Designing a nanobody against Fdx4

The site on Fdx4, a protein from Desulfobacterales, sets greasy side chains among acidic ones, mostly on loops. A binder has to cover the nonpolar patches while finding partners for the polar groups it takes away from water. All structures and binding effects here are inferred by computation, and none has been observed in an experiment.

Target sequence: MSYTIKDECIGCEVCKRLCPVDAIYGEKETVQKIDDALCIDCGACGKICPKGAIYDNFGVQCEIVKRSKWDRPRFNLSQCTACLSCVEICPVQCILIPDIETVEKDRLYPYLDDNKICIGCGFCELKCPVEAITMIS

Starting nanobody: QVQLQESGGGLVQAGGSLRLSCAASGSSISDYYFGWYRQAPGKLRELVAAINRSGSIYYADSVKGRFTISRDNAKNTVYLQMNSLKAEDTAVYYCNALTYENRRLYMYWGQGTQVTVSS

The predicted pose of the binder on its target:
Amino acid sequence: MSYTIKDECIGCEVCKRLCPVDAIYGEKETVQKIDDALCIDCGACGKICPKGAIYDNFGVQCEIVKRSKWDRPRFNLSQCTACLSCVEICPVQCILIPDIETVEKDRLYPYLDDNKICIGCGFCELKCPVEAITMIS
Amino acid sequence: QVQLQESGGGLVQAGGSLRLSCAASGSSISDYYFGWYRQAPGKLRELVAAINRSGSIYYADSVKGRFTISRDNAKNTVYLQMNSLKAEDTAVYYCNALTYENRRLYMYWGQGTQVTVSS
Repeated sequence: MSYTIKDECIGCEVCKRLCPVDAIYGEKETVQKIDDALCIDCGACGKICPKGAIYDNFGVQCEIVKRSKWDRPRFNLSQCTACLSCVEICPVQCILIPDIETVEKDRLYPYLDDNKICIGCGFCELKCPVEAITMIS
Repeated sequence: QVQLQESGGGLVQAGGSLRLSCAASGSSISDYYFGWYRQAPGKLRELVAAINRSGSIYYADSVKGRFTISRDNAKNTVYLQMNSLKAEDTAVYYCNALTYENRRLYMYWGQGTQVTVSS
């Protein structure tokens, strides 16, 4: 149902510190656990685990991905209606709208605030009703 | 935290006018960016008008010259005056408030008020 952590885990807690919903628990240097009631299936923990200890909701072992290669949203503003669905769904709140005073033609379209915060979950792409968002690496 | 309640919707003939109100409670509206949005059945929610903290205003092209957004800080209320209404203005209208505090986004929606424009 959710992501799971198995015995490859060394208890480094990198995944725990990254989890946007605090679903990961356990003592340092022990096998960590994921609370399946809290997990949102964002996949960030699987991409960061240096031991490949995390398995996705289909039971497939996740592979580490270098942080610089994680997907980030690109916005096609010609299609965007400024509905704010992407802002609402973002679990780390990295998608903002500009202040009216800072945009030339009063375009109140979403943008990615800080690439370091984005966890590459793709929820913004999935929730965009006009397909104005594409996840790219 | 702020709570928003829209009012003033209803049935109106084409060419008529309505004034929507968005009453805020829990916080002063002076610190918030406000937007009016609308959603018709089977259509996407779209931004109609917005007003920032300093009073700068945005209108969607479809409503320019017909709609006016304003706010009254003393009444803690944001308004949308809608004139020259057309059938395509029929939708549920939502008030949205957002602010940034310490780089954290806080966003609140009202429950919506129905506007129906008859021919």

Residues are numbered sequentially along each chain, without an antibody scheme. Each design makes one swap in the nanobody and is compared with the working design, the best up to that point.

1. The binder's Tyr100, in CDR3, rests on target Leu96 and hydrogen-bonds to the backbone of target Ile97. Does p.Tyr100Lys reduce how well the binder holds on? No, the predicted hold becomes firmer, and this becomes the working design. Lysine only brushes target Leu96 and Asp113, while binder Leu44 and Arg45 pick up target Thr81. The local contacts do not explain the gain, though a positive charge may suit this acidic surface.

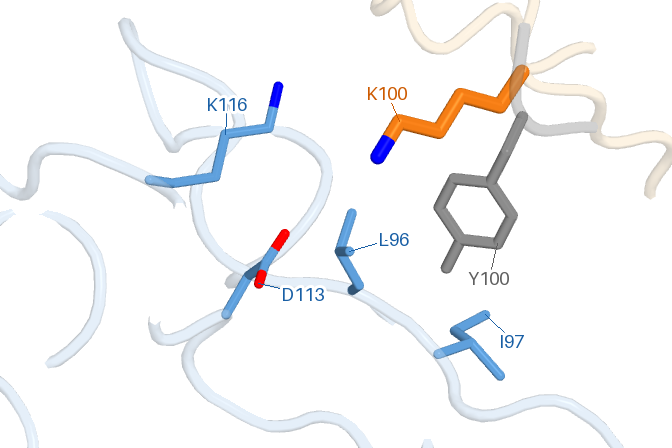
The p.Tyr100Lys swap near target Leu96, Ile97, Asp113 and Lys116, with the old side chain gray, the new one orange and target residues blue. Dashes in these pictures mark polar contacts in a single prediction; a bond that most other predictions lack is treated as absent in the text.

2. Leu98, in the binder's CDR3, grazes target Ile97. If we make p.Leu98Tyr, do we lose affinity? No, we are predicted to gain it, and the swap is kept. Tyrosine lies against target Ile97 and hydrogen-bonds to its backbone. A broad ring probably covers this nonpolar spot better than leucine does.

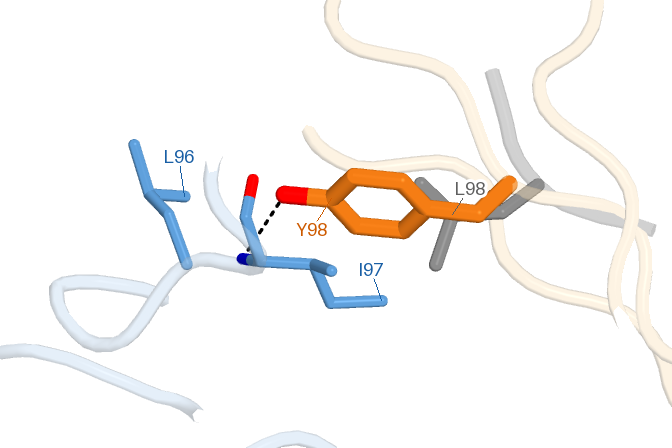
The p.Leu98Tyr swap beside target Leu96 and Ile97.

3. The binder's Ile51, in CDR2, makes only glancing contact with target Ile100. Does p.Ile51Leu favour binding or disfavour it? It strongly disfavours predicted binding, so isoleucine stays. Leucine is just as marginal at the interface, and the small shifts nearby hardly account for the loss. Isoleucine's branching close to the backbone may help support CDR2.

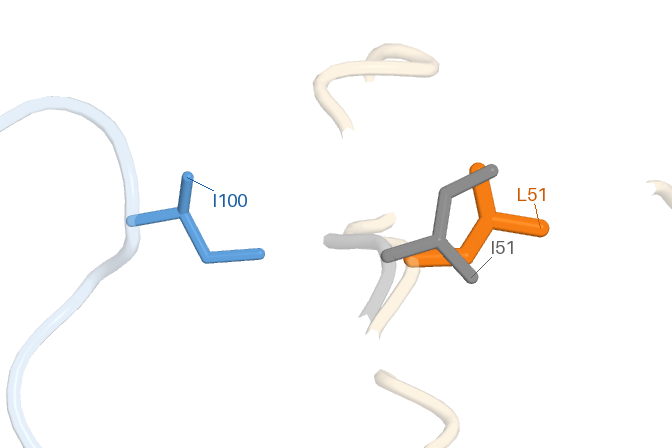
The p.Ile51Leu swap near target Ile100.

4. Binder Ser56, also in CDR2, touches target Ile100 and Glu101 and hydrogen-bonds to the glutamate. Suppose p.Ser56Arg were introduced: what would happen to binding? The prediction is that it weakens, and the swap is dropped. Arginine touches both residues but loses the hydrogen bond and forms no salt bridge. An opposite charge seems of little use when the side chain is too long to place it well.

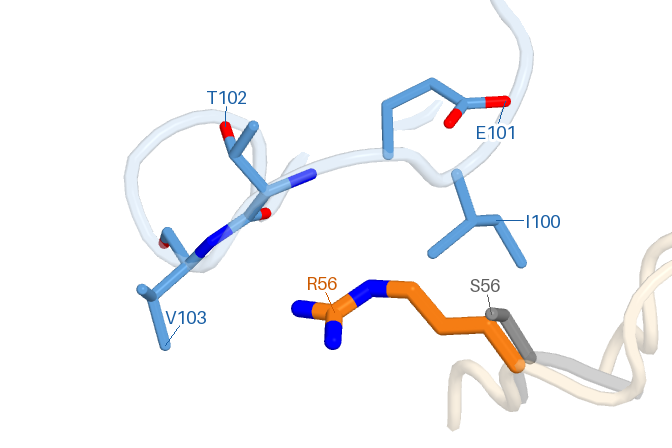
The p.Ser56Arg swap beside target Ile100, Glu101, Thr102 and Val103.

5. Met107, in the binder's CDR3, leans on Val87 and Glu88 in a target helix. With p.Met107His, would you call the result a stronger or weaker binder? Much weaker, by prediction, so methionine remains. The complex cannot be modelled with confidence, leaving the new contacts unknown. A rigid, polar ring is plausibly a poor substitute for a pliable, greasy chain.

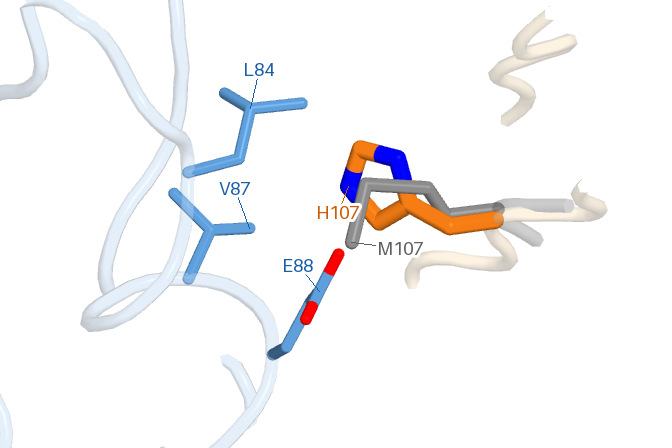
The p.Met107His swap near target Leu84, Val87 and Glu88.

6. The binder's Arg103, in CDR3, now just skims target Gln93 and Ile117. What is your best estimate: does p.Arg103Gln strengthen, weaken or preserve binding? It roughly preserves it, by the computed estimate, and the working design keeps arginine. Glutamine makes no lasting contact with the target. Arginine has so little grip in this pose that there is presumably little to lose.

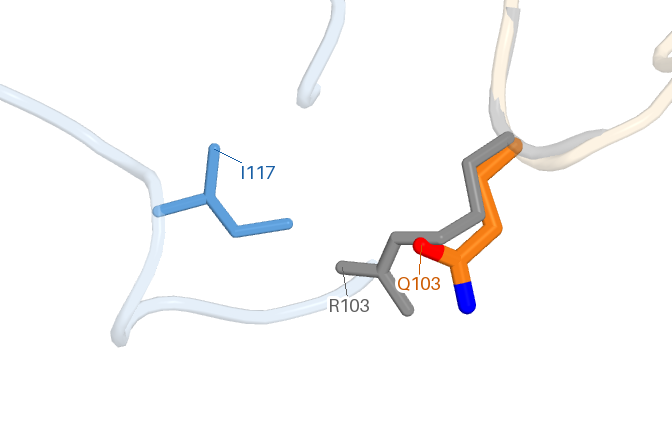
The p.Arg103Gln swap near target Ile117.

7. Asn96, at the base of the binder's CDR3, scarcely reaches target Leu84. Does p.Asn96Ile loosen the binder's hold? No, the modelled hold tightens, and the swap joins the working design. Isoleucine has no consistent target contact itself. Elsewhere, binder Arg45 trades a hydrogen bond to target Thr81 for one to Ser85, and binder Asn52 engages target Ile100 and Glu101. The benefit may be indirect, with a nonpolar, branched residue steadying the loop's base.

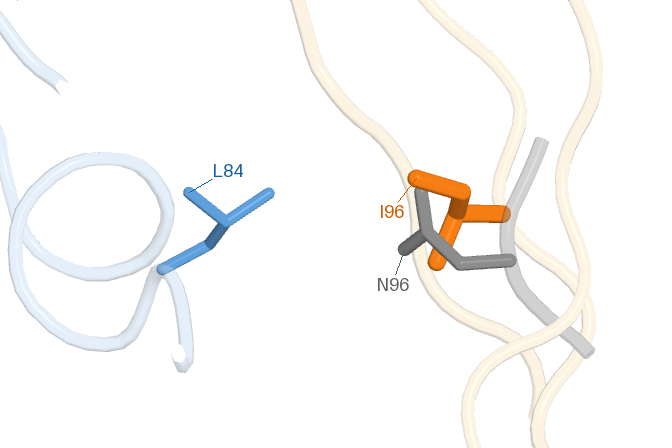
The p.Asn96Ile swap near target Leu84.

8. Binder Leu105, in CDR3, nestles against target Leu96 and Ile97, and its backbone hydrogen-bonds to that of target Gln93. Does p.Leu105Phe cost affinity? Yes, predicted affinity falls sharply, and leucine is retained. Phenylalanine keeps these contacts and adds target Val87. However, binder Lys100, which in the working design bonds to the target's Ile97 backbone and Asp99, shifts toward target Leu96 and Asp113. The ring may be too bulky to fit without disturbing the loop.

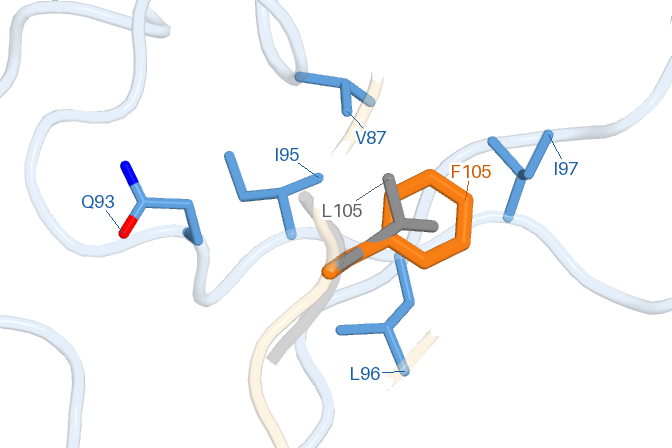
The p.Leu105Phe swap among target Val87, Gln93, Ile95, Leu96 and Ile97.

9. Tyr58, in the binder's CDR2, sits against target Val103 and Asp106 and hydrogen-bonds to the aspartate. Is p.Tyr58Phe favourable or unfavourable for binding? Unfavourable in the model, so it is set aside. Phenylalanine touches target Ile100 and Asp106 but has no hydroxyl to donate a hydrogen bond. Since that group is the only chemical difference, its bond to the aspartate probably matters.

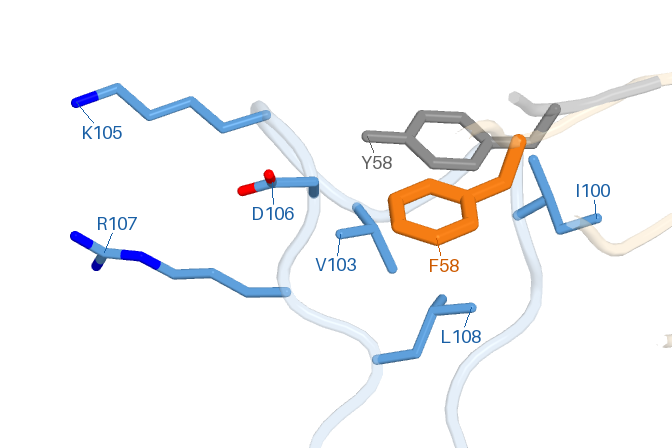
The p.Tyr58Phe swap near target Ile100, Val103, Asp106 and Leu108.

10. In the current working design, binder Arg103 forms salt bridges with target Asp113 and Asp114. Suppose we introduce p.Arg103Gly: how would binding respond? It is expected to weaken, and the swap is not adopted. Glycine only grazes the target around Gln93 and Ile117, and binder Tyr58 loses its bond to target Asp106. The missing salt bridges may contribute, but neutral glutamine is tolerated in design 6, so glycine's flexibility is also a likely cause.

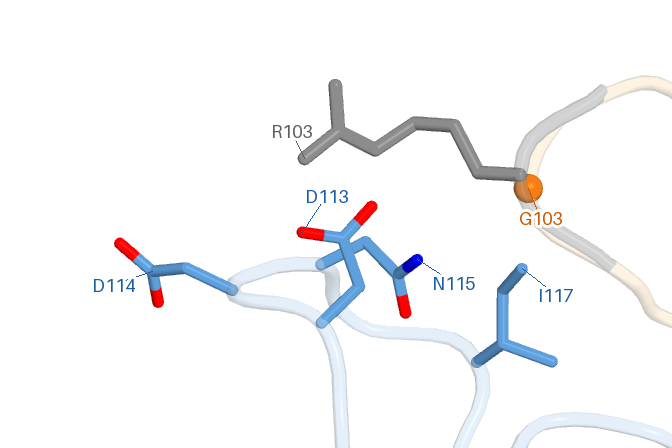
The p.Arg103Gly swap near target Asp113, Asp114, Asn115 and Ile117.

11. Binder Leu105 still covers target Leu96 and Ile97, with its backbone bonded to target Gln93. Would p.Leu105Ile make a stronger or a weaker binder? A far weaker one, as computed, so leucine stays. Isoleucine keeps a bond to target Gln93 and touches Leu96 but no longer packs against Ile97, and binder Arg103 loses its salt bridge to target Asp114. Together with phenylalanine, this suggests that shape matters here as well as greasiness.

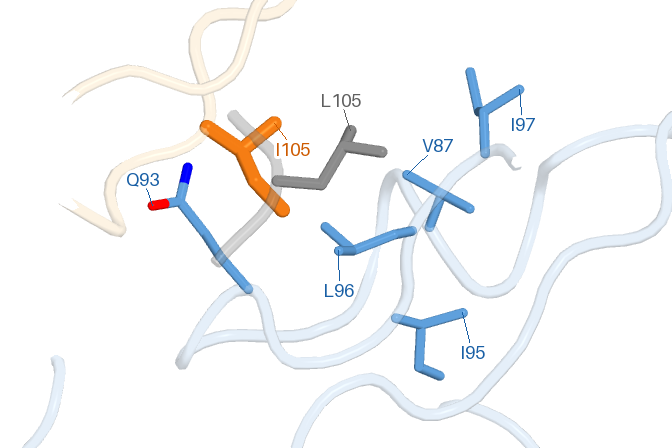
The p.Leu105Ile swap among target Val87, Gln93, Ile95, Leu96 and Ile97.

12. The binder's Arg104, in CDR3, hydrogen-bonds to the backbone of target Val92 and lies along target Gln93 and Ile117. Would you estimate that p.Arg104Ser strengthens, weakens or preserves binding? It weakens it greatly, by this prediction, and is discarded. No reliable binding arrangement emerges. Serine is probably too short either to reach that backbone or to cover the neighbouring side chains.

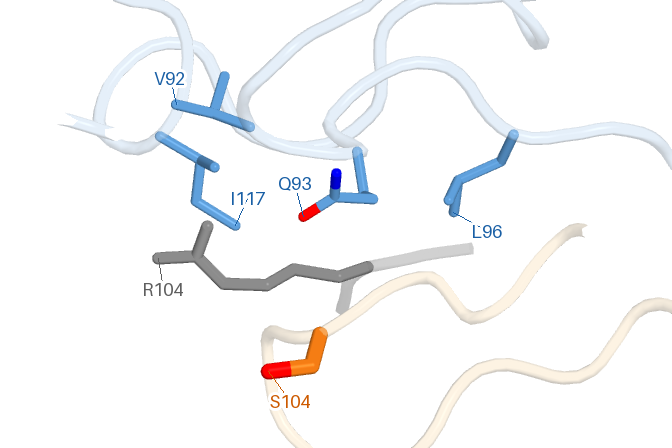
The p.Arg104Ser variant laid onto the working design's pose, near target Val92, Gln93, Leu96 and Ile117.

13. With binder Arg104 again bonded to target Val92 and resting on Gln93 and Ile117, does p.Arg104Tyr reduce the hold on the target? Yes, the predicted hold is greatly reduced, and arginine remains. The variant's placement is too uncertain to read contacts from. Bulk alone seems insufficient, perhaps because a stiff ring cannot follow arginine's path or reproduce its charged tip.

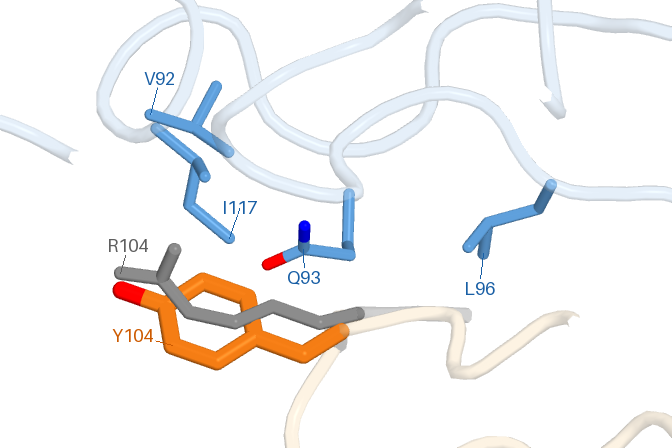
The p.Arg104Tyr variant superposed on the working design's pose, near target Val92, Gln93, Leu96 and Ile117.

14. Binder Tyr58 contacts target Val103 and donates its hydrogen bond to target Asp106. If we make p.Tyr58Lys, do we lose affinity? Yes, computed affinity falls steeply, so tyrosine is kept. The model finds no dependable pose. Lysine could in principle pair with the aspartate, but it gives up both ring and hydroxyl, which may explain why it fares worse than phenylalanine.

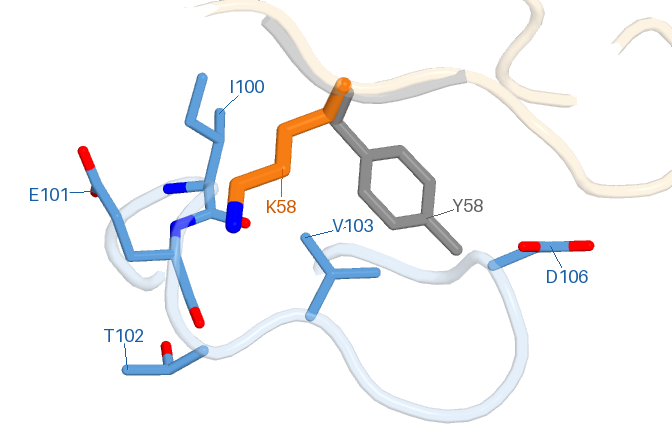
The p.Tyr58Lys variant laid onto the working design's pose, near target Ile100, Glu101, Val103 and Asp106.

15. The binder's Lys100 hydrogen-bonds to the backbone of target Ile97 and forms a salt bridge with target Asp99. Does p.Lys100His favour binding or disfavour it? It disfavours it in the prediction, and lysine stays. Histidine keeps the backbone bond and rests on target Leu96, much as the original tyrosine does, but lacks the salt bridge. Both rings trail lysine, which suggests that a flexible, positively charged side chain suits this spot.

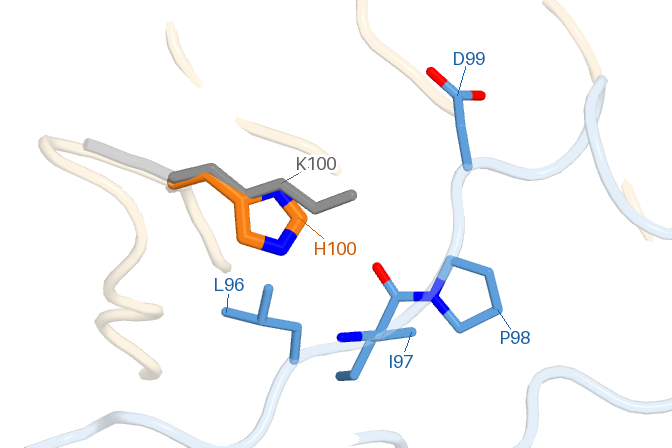
The p.Lys100His swap beside target Leu96, Ile97, Pro98 and Asp99.

16. Binder Tyr98 lies against target Ile97. Suppose p.Tyr98Trp were introduced: what would become of binding? Little change is predicted, and the working design keeps tyrosine. Tryptophan reaches target Ile100 and Leu108 as well as Ile97, but binder Lys100 loses its bonds to target Ile97 and Asp99. The wider nonpolar contact and the lost polar ones may roughly cancel.

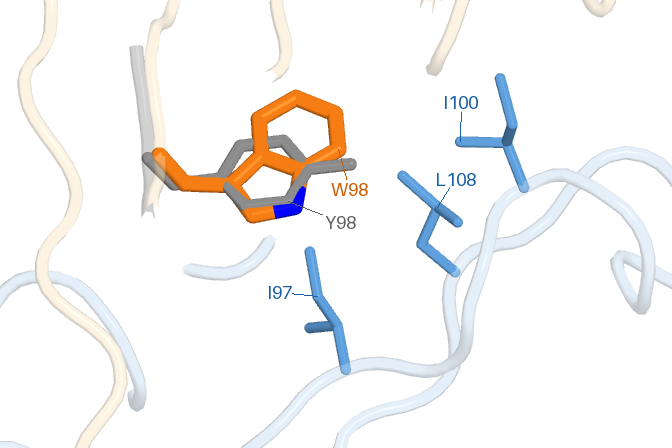
The p.Tyr98Trp swap among target Ile97, Ile100 and Leu108.

17. Binder Arg103 pairs with target Asp113 and Asp114. Would you call the p.Arg103His variant a stronger or weaker binder? Neither: it is predicted to be comparable, and arginine stays. Histidine hydrogen-bonds to target Asp113 and still touches Asp114. The salt bridges therefore look dispensable when another polar side chain fills the position.

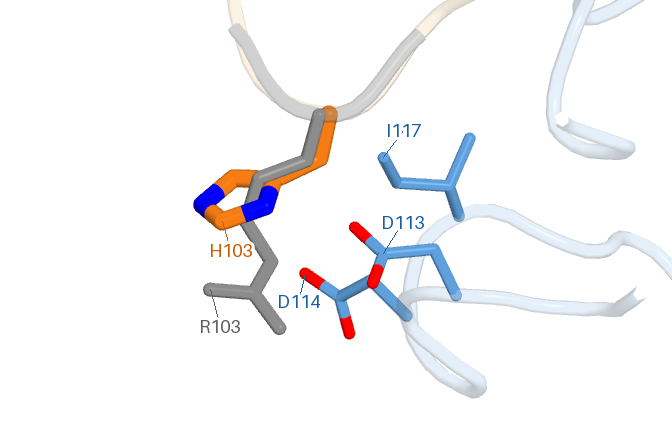
The p.Arg103His swap near target Asp113, Asp114 and Ile117.

18. Binder Arg104 spans target Gln93 and Ile117 and bonds to the Val92 backbone. By your estimate, does p.Arg104Gln strengthen, weaken or preserve binding? It weakens it severely, by the computed estimate, and is not carried forward. Glutamine holds no stable target contact, and binder Tyr58 lets go of target Val103 and Asp106. With serine and tyrosine also faring poorly, arginine's combination of reach, charge and hydrogen bonding appears to anchor the loop.

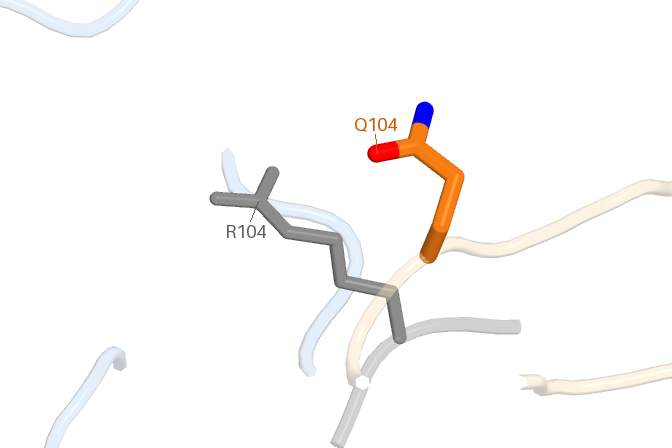
The p.Arg104Gln swap, with the old binder laid onto the new pose and no target residue close enough to be drawn.

The best overall is design 7, which carries p.Asn96Ile, p.Leu98Tyr and p.Tyr100Lys. It is predicted to bind far better than the starting nanobody, with a confidently modelled interface.

Final nanobody: QVQLQESGGGLVQAGGSLRLSCAASGSSISDYYFGWYRQAPGKLRELVAAINRSGSIYYADSVKGRFTISRDNAKNTVYLQMNSLKAEDTAVYYCIAYTKENRRLYMYWGQGTQVTVSS

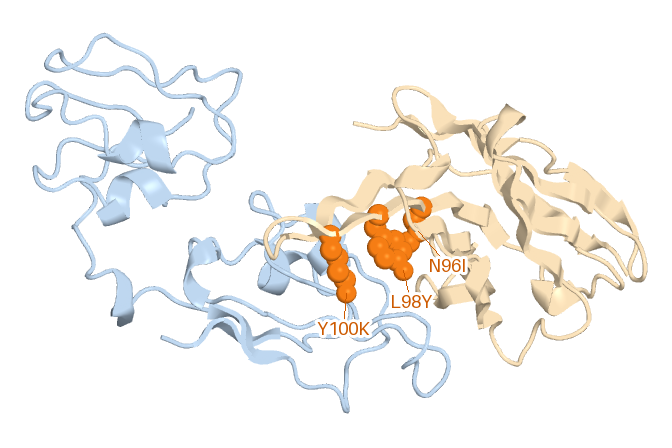
The whole final complex, with the target pale blue, the binder pale orange and the side chains that differ from the start shown as orange spheres.

The predictions favour a binder whose CDR3 fits closely along the target from Val87 to Asp99. Binder position 104 prefers arginine, reaching the target's Val92 backbone; 105 prefers leucine, over target Leu96 and Ile97; and 107 prefers methionine to histidine against the target helix. They also favour an aromatic ring at binder position 98, lysine at 100 near target Asp99, and isoleucine at 96, apparently as support. Binder position 103 accepts several polar side chains.

In CDR2, the predictions favour Ser56 and Tyr58, whose hydroxyls bond to target Glu101 and Asp106, along with Ile51. Framework residues Tyr37, Arg45 and Trp109 contact the target from Cys83 to Glu88, though no swap tests them. The changes to avoid, on these predictions, are glycine at binder position 103, positive charges in place of the CDR2 hydroxyls, and changes of shape at binder positions 51 and 105, where even exchanging leucine and isoleucine carries a large computed cost.